The target is tetratricopeptide repeat protein 36 homolog, from bilaterian animals. Its site is a largely helical surface where hydrophobic side chains sit among charged ones.

Target sequence: MSSANDRAVLDAIFGNLSPIDECPDLEATANIENGDMSAISDTINQLELDGVRAAESGDFLHSIDYFTRAIELSPNASAYNNRAQAHRLNSNVDAALSDLNDAIRLSNGRGRVAREALCQRGLIYRLKGRCEDSRTDFEAASLLGSSFAKSALVQLNPYAALCNQMLTEVFQRLQCGK

The binder is an antibody Fv, with its heavy and light chains each numbered sequentially.

Starting design: VH: EVQLQESGPSLVKPSQTLSLTCSVTGDSVTSYSVSWIRKFPGNKLEYMGYIPSEDETAYHPSLKSRISITRDTSKNQYYLQLNSVTTEDTATYYCASRPEEVWGAGTTVTVSS VL: DIVLTQSPATLSVTPGDSVSLSCRASQSISYMLHWYQQKSHESPRLLIKYTFLLESGIPSRFSGSGSGTDFTLSINSVETEDFGMYFCQQDHKRPVTFGGGTKLEIK

Predicted complex (target, then binder):
């Protein structure tokens, strides 16, 4: 239950990390491809847009399918990161973790996609109780400019972890009417 | 090298539930998306729905409330359930995989009293 | 639902002819149009995905073109093995839909 409350709070904060809302990579790619450089590139961009629109409507199953088809045409860090978000929202944590590994690898650990993927993977590791792995990811995301990761690192030290346990217990009691 | 095969009854009475199985064999590829498609006697094709490869417990009811698509990972099998059938559901039913596009041979189901 | 209208319904040709099959969508589907072939007693086979991408193992005499609402499958120099049904399919918007098909038959 404490992990569910942490997830609910973090999902509210990261609700703006839905596949397209705050992803300039898709916008930048669409802008470049508006110059009509390649029909294949246009097809990939349309698949990612359709995936985001499906996720925004709560249709995570079709969102995952659209991102999968984009990846099959051309593996790219943005599509893996977006599919990981859709998997998280569809409660497919292991699939999300796998996609985040690929997003981080393909982005070479740099840029906005890597920052977002590291934050997502750090959240998954924290919810699984893998605190050291979570800290490593949040440290990397913090170096890439994530203010959320900086805040999360404070929560992972022993004093902050104790405070989080107390707050989770309070939230669980407030949410027990679930 | 991957092979799909549909199985199930060839005759079903109206108002009953049609249950079909798609069995996947060949090279060990554990991450397929599987779709169900049917072909009516007029050569009309209809896409019924799919189940993604990454979600072993995924339940994806189609926009048609009568359809249920499920998976049993331990048997490498995919299932189609169509409730409350009528004679208009008489068709050849196919399963198809992705990303490697492989179709089963199809199974013909007649709905007749 | 997006309606795909295929024309002609039947196309009678002699081997060696070059042909074009039409698929028209009721609204724009970008490049999200795929072509399938189904010969007698066989399962459908994907020929072309995303308008123009030839599937592995498909002969180069097949090609696709179009965008938006108007799409064409072209066969240069029809061979005897090409006779059968041809379907277009869109997956731009749910539900996924198929065209009514074009029968390619020997004259």
């Amino acid at each position: 239950m404490s992990s569910a409350n942490d997830r609910a709070v973090l999902d509210a904060i990261f609700g703006n990390l839905s596949p397209i809302d705050e992803c300039p990579d898709l916008e930048a790619t669409a802008n470049i491809e508006n110059g009509d450089m390649s029909a294949i590139s246009d097809t990939i961009n349309q698949l990612e847009l359709d995936g985001v629109r499906a996720a925004e409507s709560g249709d995570f199953l079709h969102s995952i399918d659209y991102f999968t088809r984009a990846i099959e045409l051309s593996p790219n860090a943005s599509a893996y990161n977006n599919r990981a978000q859709a998997h998280r929202l569809n409660s497919n944590v292991d699939a999300a973790l796998s996609d985040l590994n690929d997003a981080i690898r393909l982005s070479n650990g740099r840029g906005r996609v890597a920052r977002e993927a590291l934050c997502q993977r750090g959240l998954i590791y924290r919810l699984k109780g893998r605190c050291e792995d979570s800290r490593t990811d949040f440290e990397a995301a913090s170096l890439l400019g994530s203010s959320f990761a900086k805040s999360a690192l404070v929560q992972l030290n022993p004093y902050a972890a104790l405070c989080n346990q107390m707050l989770t217990e309070v939230f669980q009691r407030l949410q027990c009417g679930k | 090298e991957v092979q799909l095969q549909e199985s199930g009854p060839s005759l079903v009475k109206p108002s009953q539930t049609l249950s079909l199985t798609c069995s996947v064999t060949g090279d060990s590829v554990t991450s397929y998306s599987v779709s169900w498609i049917r072909k009516f006697p007029g050569n009309k094709l209809e896409y019924m729905g799919y189940i993604p490869s990454e979600d072993e417990t995924a339940y994806h009811p189609s926009l048609k409330s009568r359809i249920s698509i499920t998976r049993d990972t331990s048997k490498n099998q995919y299932y189609l359930q169509l409730n409350s059938v009528t004679t208009e559901d008489t068709a050849t039913y196919y399963c198809a995989s992705r990303p490697e596009e492989v179709w089963g041979a199809g199974t013909t189901v007649t709905v007749s009293s | 639902d997006i309606v795909l209208t295929q024309s002609p319904a039947t196309l009678s040709v002699t081997p060696g002819d070059s042909v074009s099959l039409s698929c028209r969508a009721s609204q724009s589907i970008s490049y999200m149009l795929h072509w399938y072939q189904q010969k007698s007693h066989e399962s459908p086979r994907l020929l072309i995905k995303y308008t123009f991408l030839l599937e592995s193992g498909i002969p180069s005499r097949f090609s696709g073109s179009g965008s938006g609402t108007d799409f064409t499958l072209s066969i240069n120099s029809v061979e005897t093995e090409d006779f059968g049904m041809y379907f277009c399919q869109q997956d731009h918007k749910r539900p996924v839909t198929f065209g009514g098909g074009t029968k390619l038959e020997i004259k």

Each mutant is built on the best design so far, the incumbent, and compared with it. All structures and binding effects here come from computation, not experiment.

## Mutant 1: light 52 and 91

Q: Light Phe52 rests on target Ala39 and Ile40, while light Asp91 salt-bridges target Arg69 and makes a backbone hydrogen bond to Tyr66. What does light p.Phe52Ile/p.Asp91Gly do?

A: Predicted binding is reduced, and no reliable pose emerges. Losing the salt bridge is a plausible cause, but the two mutations cannot be separated.

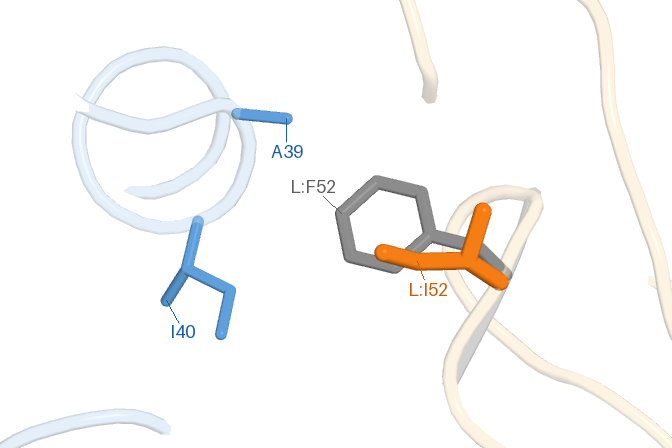
Light p.Phe52Ile overlaid on the earlier pose, with the old side chain gray, the new one orange, and target Ala39 and Ile40 blue. Throughout, dashed lines are the polar contacts of just the one model drawn; only those that persist from model to model count as bonds in the text.

## Mutant 2: light 92

Q: In CDR-L3, light His92 touches target Gln46 and hydrogen-bonds to Asp50 and, through its backbone, Tyr66. How does p.His92Arg fare?

A: It gives a predicted loss, with the docking uncertain. Arginine could pair with target Asp50 in principle, but may be too long here.

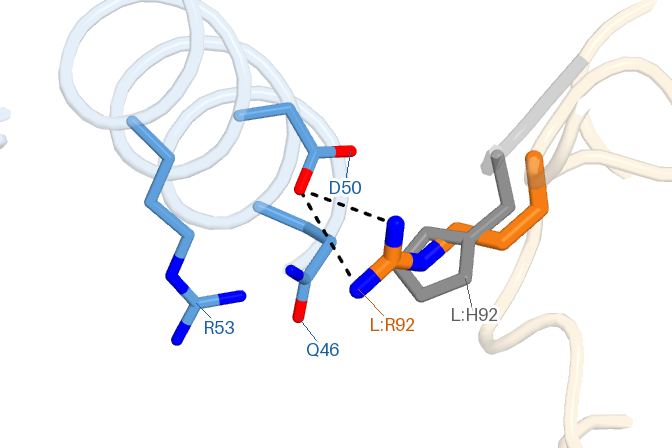
Light p.His92Arg beside target Gln46, Asp50 and Arg53.

## Mutant 3: heavy 99

Q: Heavy Pro99, in CDR-H3, only grazes target Glu72. What follows from p.Pro99Ser?

A: The predicted effect is negative, and the binder has no dependable placement. With so little contact at stake, proline's restraint on the loop may be what matters.

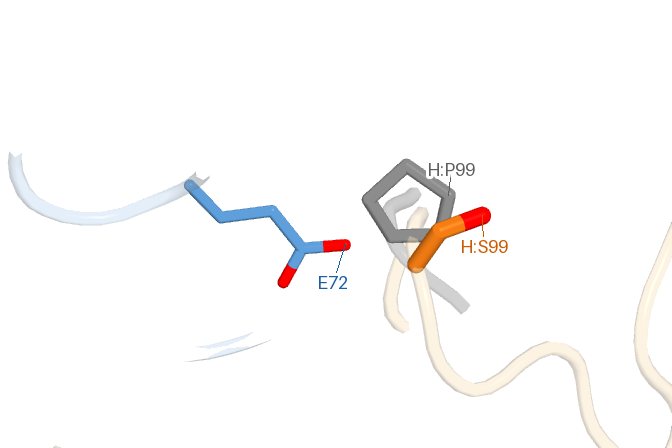
Heavy p.Pro99Ser overlaid on the earlier pose, near target Glu72.

## Mutant 4: heavy 50

Q: Heavy Tyr50, in CDR-H2, lies against target His62 and Asp65 and hydrogen-bonds to the Leu61 backbone. What about p.Tyr50Asp?

A: Predicted binding falls. The pose is unresolved, but a new negative charge near target Asp65 would probably be repelled.

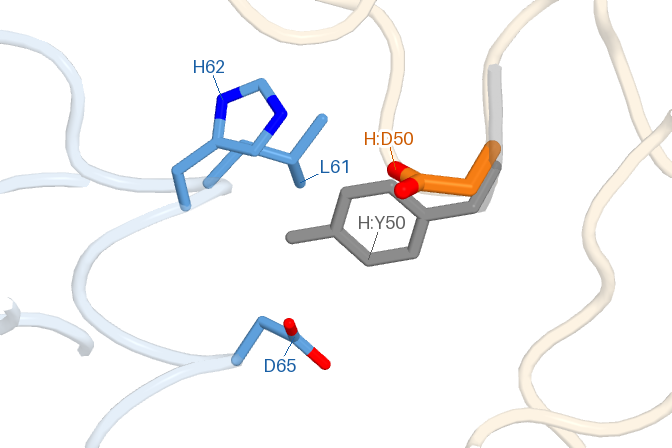
Heavy p.Tyr50Asp overlaid on the earlier pose, with target Leu61, His62 and Asp65.

## Mutant 5: light 94

Q: Light Arg94, in CDR-L3, salt-bridges target Asp59 and touches His62. What happens when p.Arg94Glu reverses its charge?

A: Predicted binding is improved, and this becomes the incumbent. The pose shifts, leaving Glu94 just brushing target His62. Light Tyr31 leaves target Ala39 for Gln46 and the Leu47 backbone, while heavy Arg98 trades packing against target Arg69 for Glu72. The benefit may lie in this resettling more than in the glutamate's own contact.

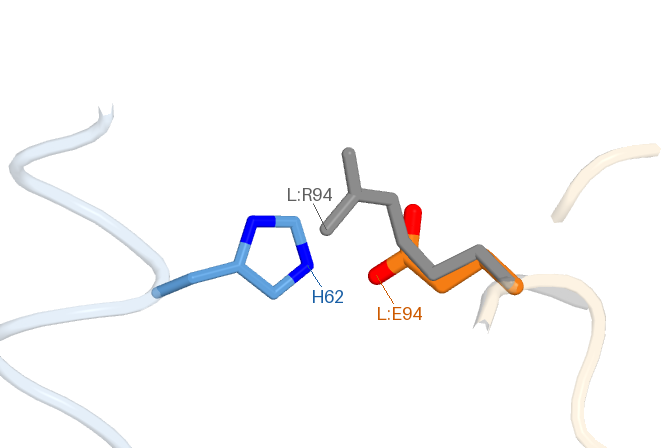
Light p.Arg94Glu near target His62, with the old binder overlaid on the new pose.

## Mutant 6: light 50

Q: In CDR-L2, light Tyr50 nestles among target Thr43, Leu47, Arg69 and Leu73. How does p.Tyr50Lys compare?

A: The predicted loss is large, and no convincing pose remains. Lysine probably covers the leucines poorly, and it brings positive charge toward target Arg69.

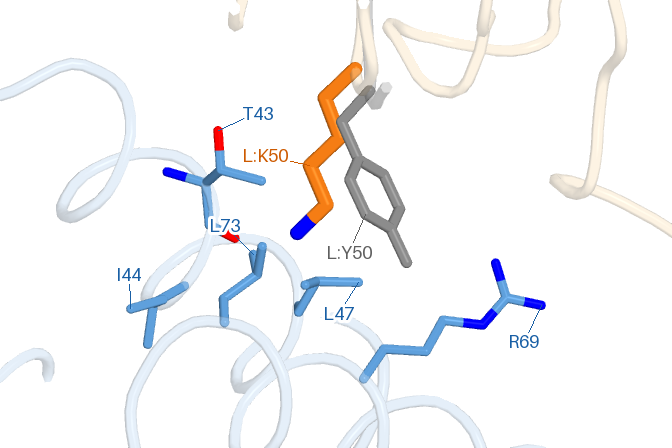
Light p.Tyr50Lys overlaid on the earlier pose, among target Thr43, Leu47, Arg69 and Leu73.

## Mutant 7: heavy 33 and light 92

Q: Heavy Ser33, in CDR-H1, has no consistent target contact, and light His92 now only skims target Tyr66. What comes of heavy p.Ser33Tyr/light p.His92Arg?

A: Predicted binding is sharply reduced, with no trustworthy docking. Both side chains grow, so crowding is possible, though this pair alone cannot apportion blame.

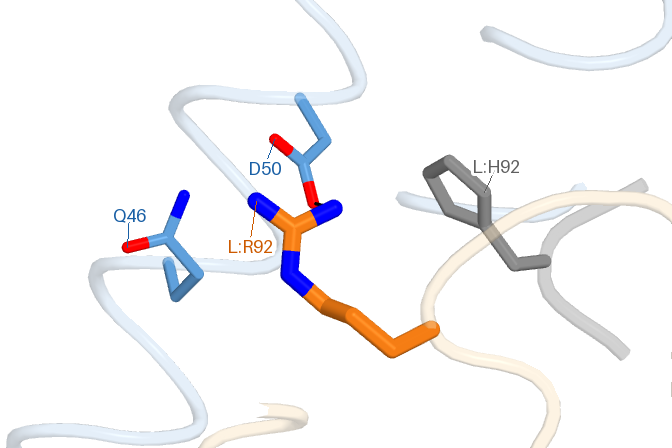
Light p.His92Arg beside target Gln46 and Asp50.

## Mutant 8: light 31

Q: Light Tyr31, in CDR-L1, lies along target Gln46, Leu47 and Asp50, hydrogen-bonding to Asp50 and the Leu47 backbone. What does p.Tyr31Lys bring?

A: A large predicted loss, and an unsettled pose. Any attraction between lysine and target Asp50 apparently cannot replace tyrosine's packing and hydrogen bonds.

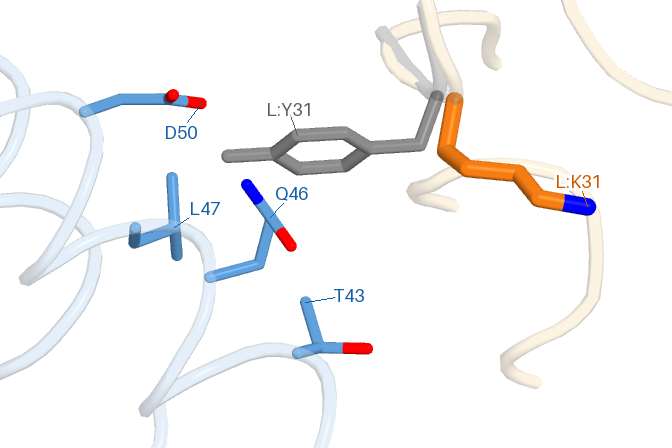
Light p.Tyr31Lys overlaid on the earlier pose, with target Thr43, Gln46, Leu47 and Asp50.

## Mutant 9: heavy 33

Q: Heavy Ser33 lacks a regular partner on the target. What does p.Ser33Tyr do alone?

A: Its predicted effect is negative. Tyr33 meets target Asp65 and hydrogen-bonds to its backbone, but the binder docks differently. Accommodating the ring may cost more than these contacts return.

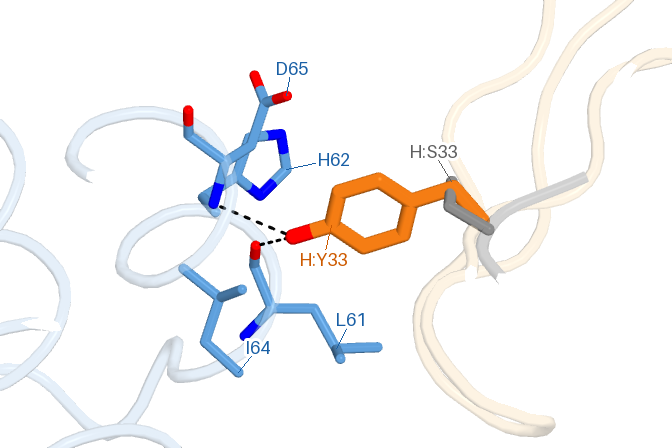
Heavy p.Ser33Tyr near target Leu61, His62, Ile64 and Asp65, with the old binder overlaid on the new pose.

## Mutant 10: light 91

Q: Light Asp91, in CDR-L3, sits against target Arg69 in a salt bridge. How does p.Asp91Trp turn out?

A: Predicted binding drops steeply, and no clear pose is found. Tryptophan removes the charge pairing and adds bulk, and either could be responsible.

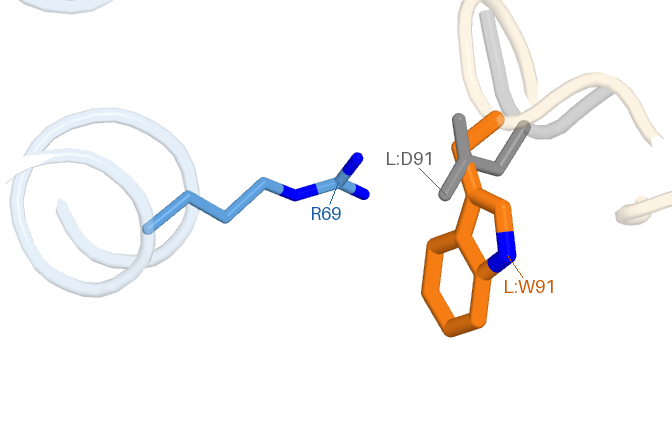
Light p.Asp91Trp overlaid on the earlier pose, beside target Arg69.

## Mutant 11: heavy 99

Q: In the incumbent, heavy Pro99 leans on target Glu72. What is the effect of p.Pro99Thr?

A: The predicted effect is strongly negative. Thr99 keeps that contact, and light Asp91 gains a backbone hydrogen bond to target Arg69, while heavy Arg98 stops packing against target Glu72. These modest changes hardly explain the loss, so loop shape is again a suspect.

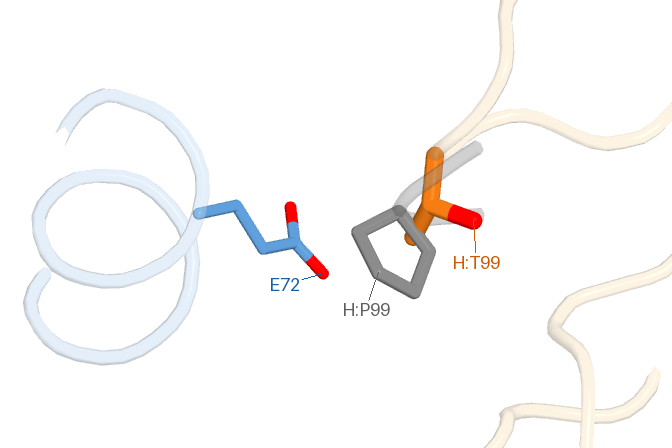
Heavy p.Pro99Thr beside target Glu72.

## Mutant 12: heavy 99

Q: What if heavy Pro99, still against target Glu72, takes p.Pro99Asp instead?

A: Predicted binding is greatly reduced, leaving the placement in doubt. Charge repulsion may contribute, but neutral serine and threonine also lose, which suggests a need for proline itself.

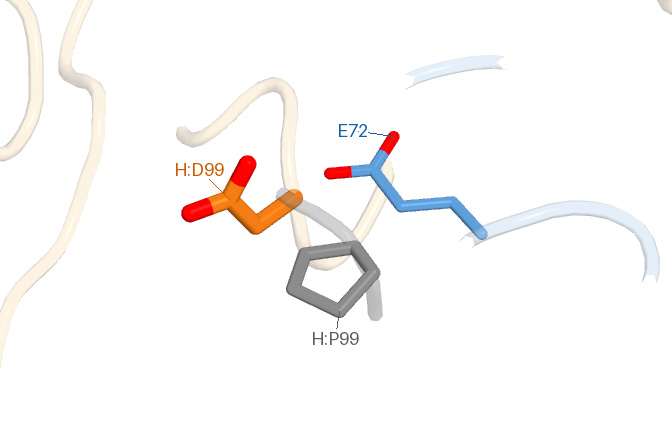
Heavy p.Pro99Asp beside target Glu72.

## Mutant 13: heavy 57 and light 31

Q: Heavy Thr57, in CDR-H2, makes no lasting contact, while light Tyr31 engages target Gln46, Leu47 and Asp50. How does heavy p.Thr57Gln/light p.Tyr31Lys fare?

A: The result is a predicted loss. Gln57 just reaches target Leu61, and Lys31 finds no stable partner. The drop is smaller than with Lys31 alone, so Gln57 may partly compensate.

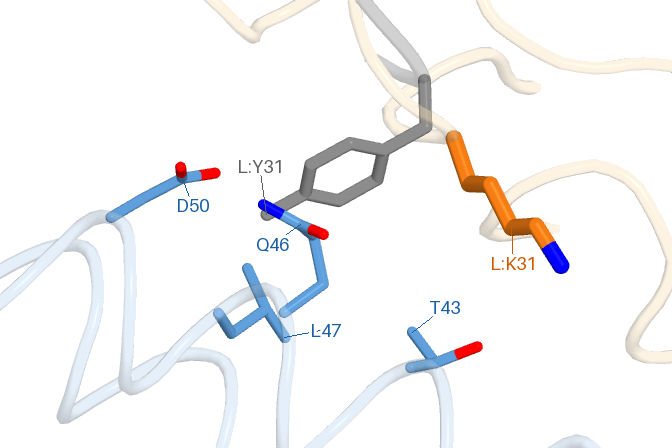
Light p.Tyr31Lys with target Thr43, Gln46, Leu47 and Asp50.

## Mutant 14: light 53

Q: Light Leu53, in CDR-L2, tucks against target Ala39, Ile40, Thr43 and Leu73. What does p.Leu53Met change?

A: It causes a large predicted loss, without a credible pose. Methionine is also hydrophobic, so this patch may depend on leucine's branched shape.

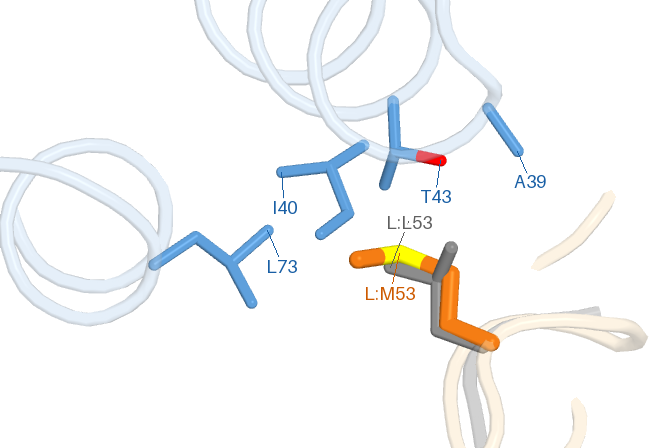
Light p.Leu53Met overlaid on the earlier pose, among target Ala39, Ile40, Thr43 and Leu73.

## Mutant 15: heavy 52 and light 52

Q: Neither heavy Pro52 in CDR-H2 nor light Phe52 in CDR-L2 now touches the target consistently. What results from heavy p.Pro52Phe/light p.Phe52Leu?

A: A predicted gain, and both mutations join the incumbent. Heavy Phe52 settles against target Leu61 and Asp65, while light Leu52 has no persistent contact. Light Glu94 gains a hydrogen bond to target His62, though heavy Arg98 loses its hold on target Glu72. The new aromatic packing is a plausible reason, but neither mutation is tested alone.

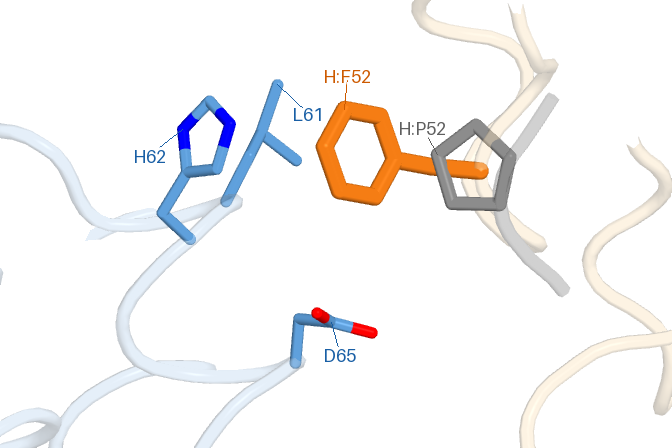
Heavy p.Pro52Phe near target Leu61, His62 and Asp65, with the old binder overlaid on the new pose.

## Mutant 16: heavy 50

Q: Heavy Tyr50 now hydrogen-bonds to target His62. Where does p.Tyr50Ser lead?

A: The predicted effect is positive, and the mutation is kept. Ser50 has no regular target contact, but heavy Tyr32 now hydrogen-bonds to target Asp65 and lies against it and Thr68. A small, neutral residue may let the neighboring loop approach without the charge penalty suspected for aspartate.

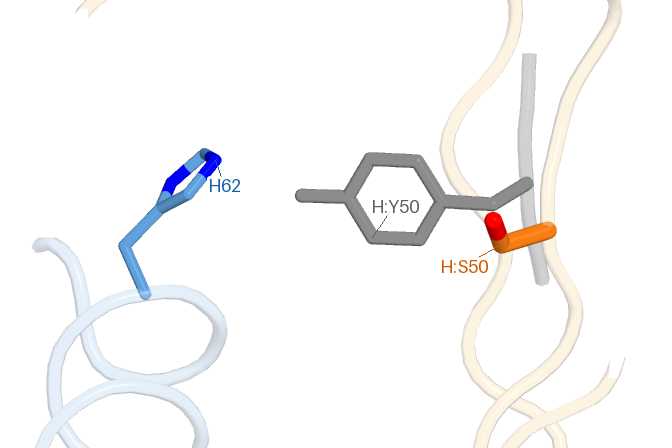
Heavy p.Tyr50Ser near target His62.

## The resulting design

Mutant 16 is the best overall, carrying heavy p.Tyr50Ser/p.Pro52Phe and light p.Phe52Leu/p.Arg94Glu. Predicted binding is greatly improved over the start, and the interface is modelled with moderate confidence.

Final design: VH: EVQLQESGPSLVKPSQTLSLTCSVTGDSVTSYSVSWIRKFPGNKLEYMGSIFSEDETAYHPSLKSRISITRDTSKNQYYLQLNSVTTEDTATYYCASRPEEVWGAGTTVTVSS VL: DIVLTQSPATLSVTPGDSVSLSCRASQSISYMLHWYQQKSHESPRLLIKYTLLLESGIPSRFSGSGSGTDFTLSINSVETEDFGMYFCQQDHKEPVTFGGGTKLEIK

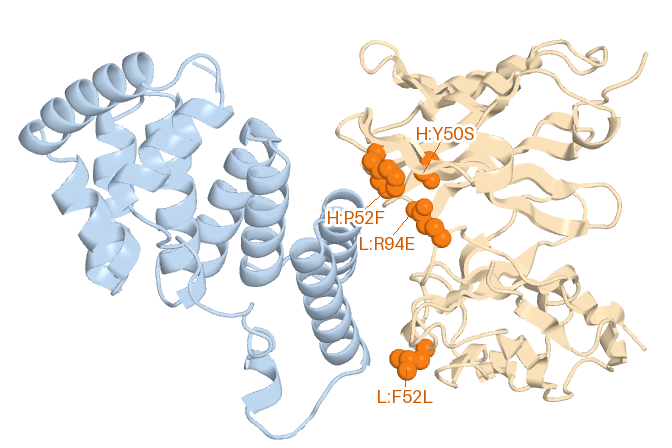
The final complex, with the target pale blue, the binder pale orange and side chains changed from the start as orange spheres.

## What this target wants

On the light chain, the predictions favor tyrosines at 31 and 50 and leucine at 53, covering the target patch around Ile40, Thr43, Leu47 and Leu73. They also favor acidic residues at light 91, opposite target Arg69, and light 94, beside target His62.

On the heavy chain, the preferred design has phenylalanine at 52 against target Leu61, a small neutral residue at 50, Tyr32 against target Asp65, and proline at 99. Heavy Arg98 salt-bridges target Asp65 and Glu72 in the final model, though no mutant tests it.

The predictions disfavor lysine in place of the light tyrosines, arginine at light 92, methionine at light 53, aspartate at heavy 50, bulky rings at heavy 33 or light 91, and every tested replacement of heavy Pro99.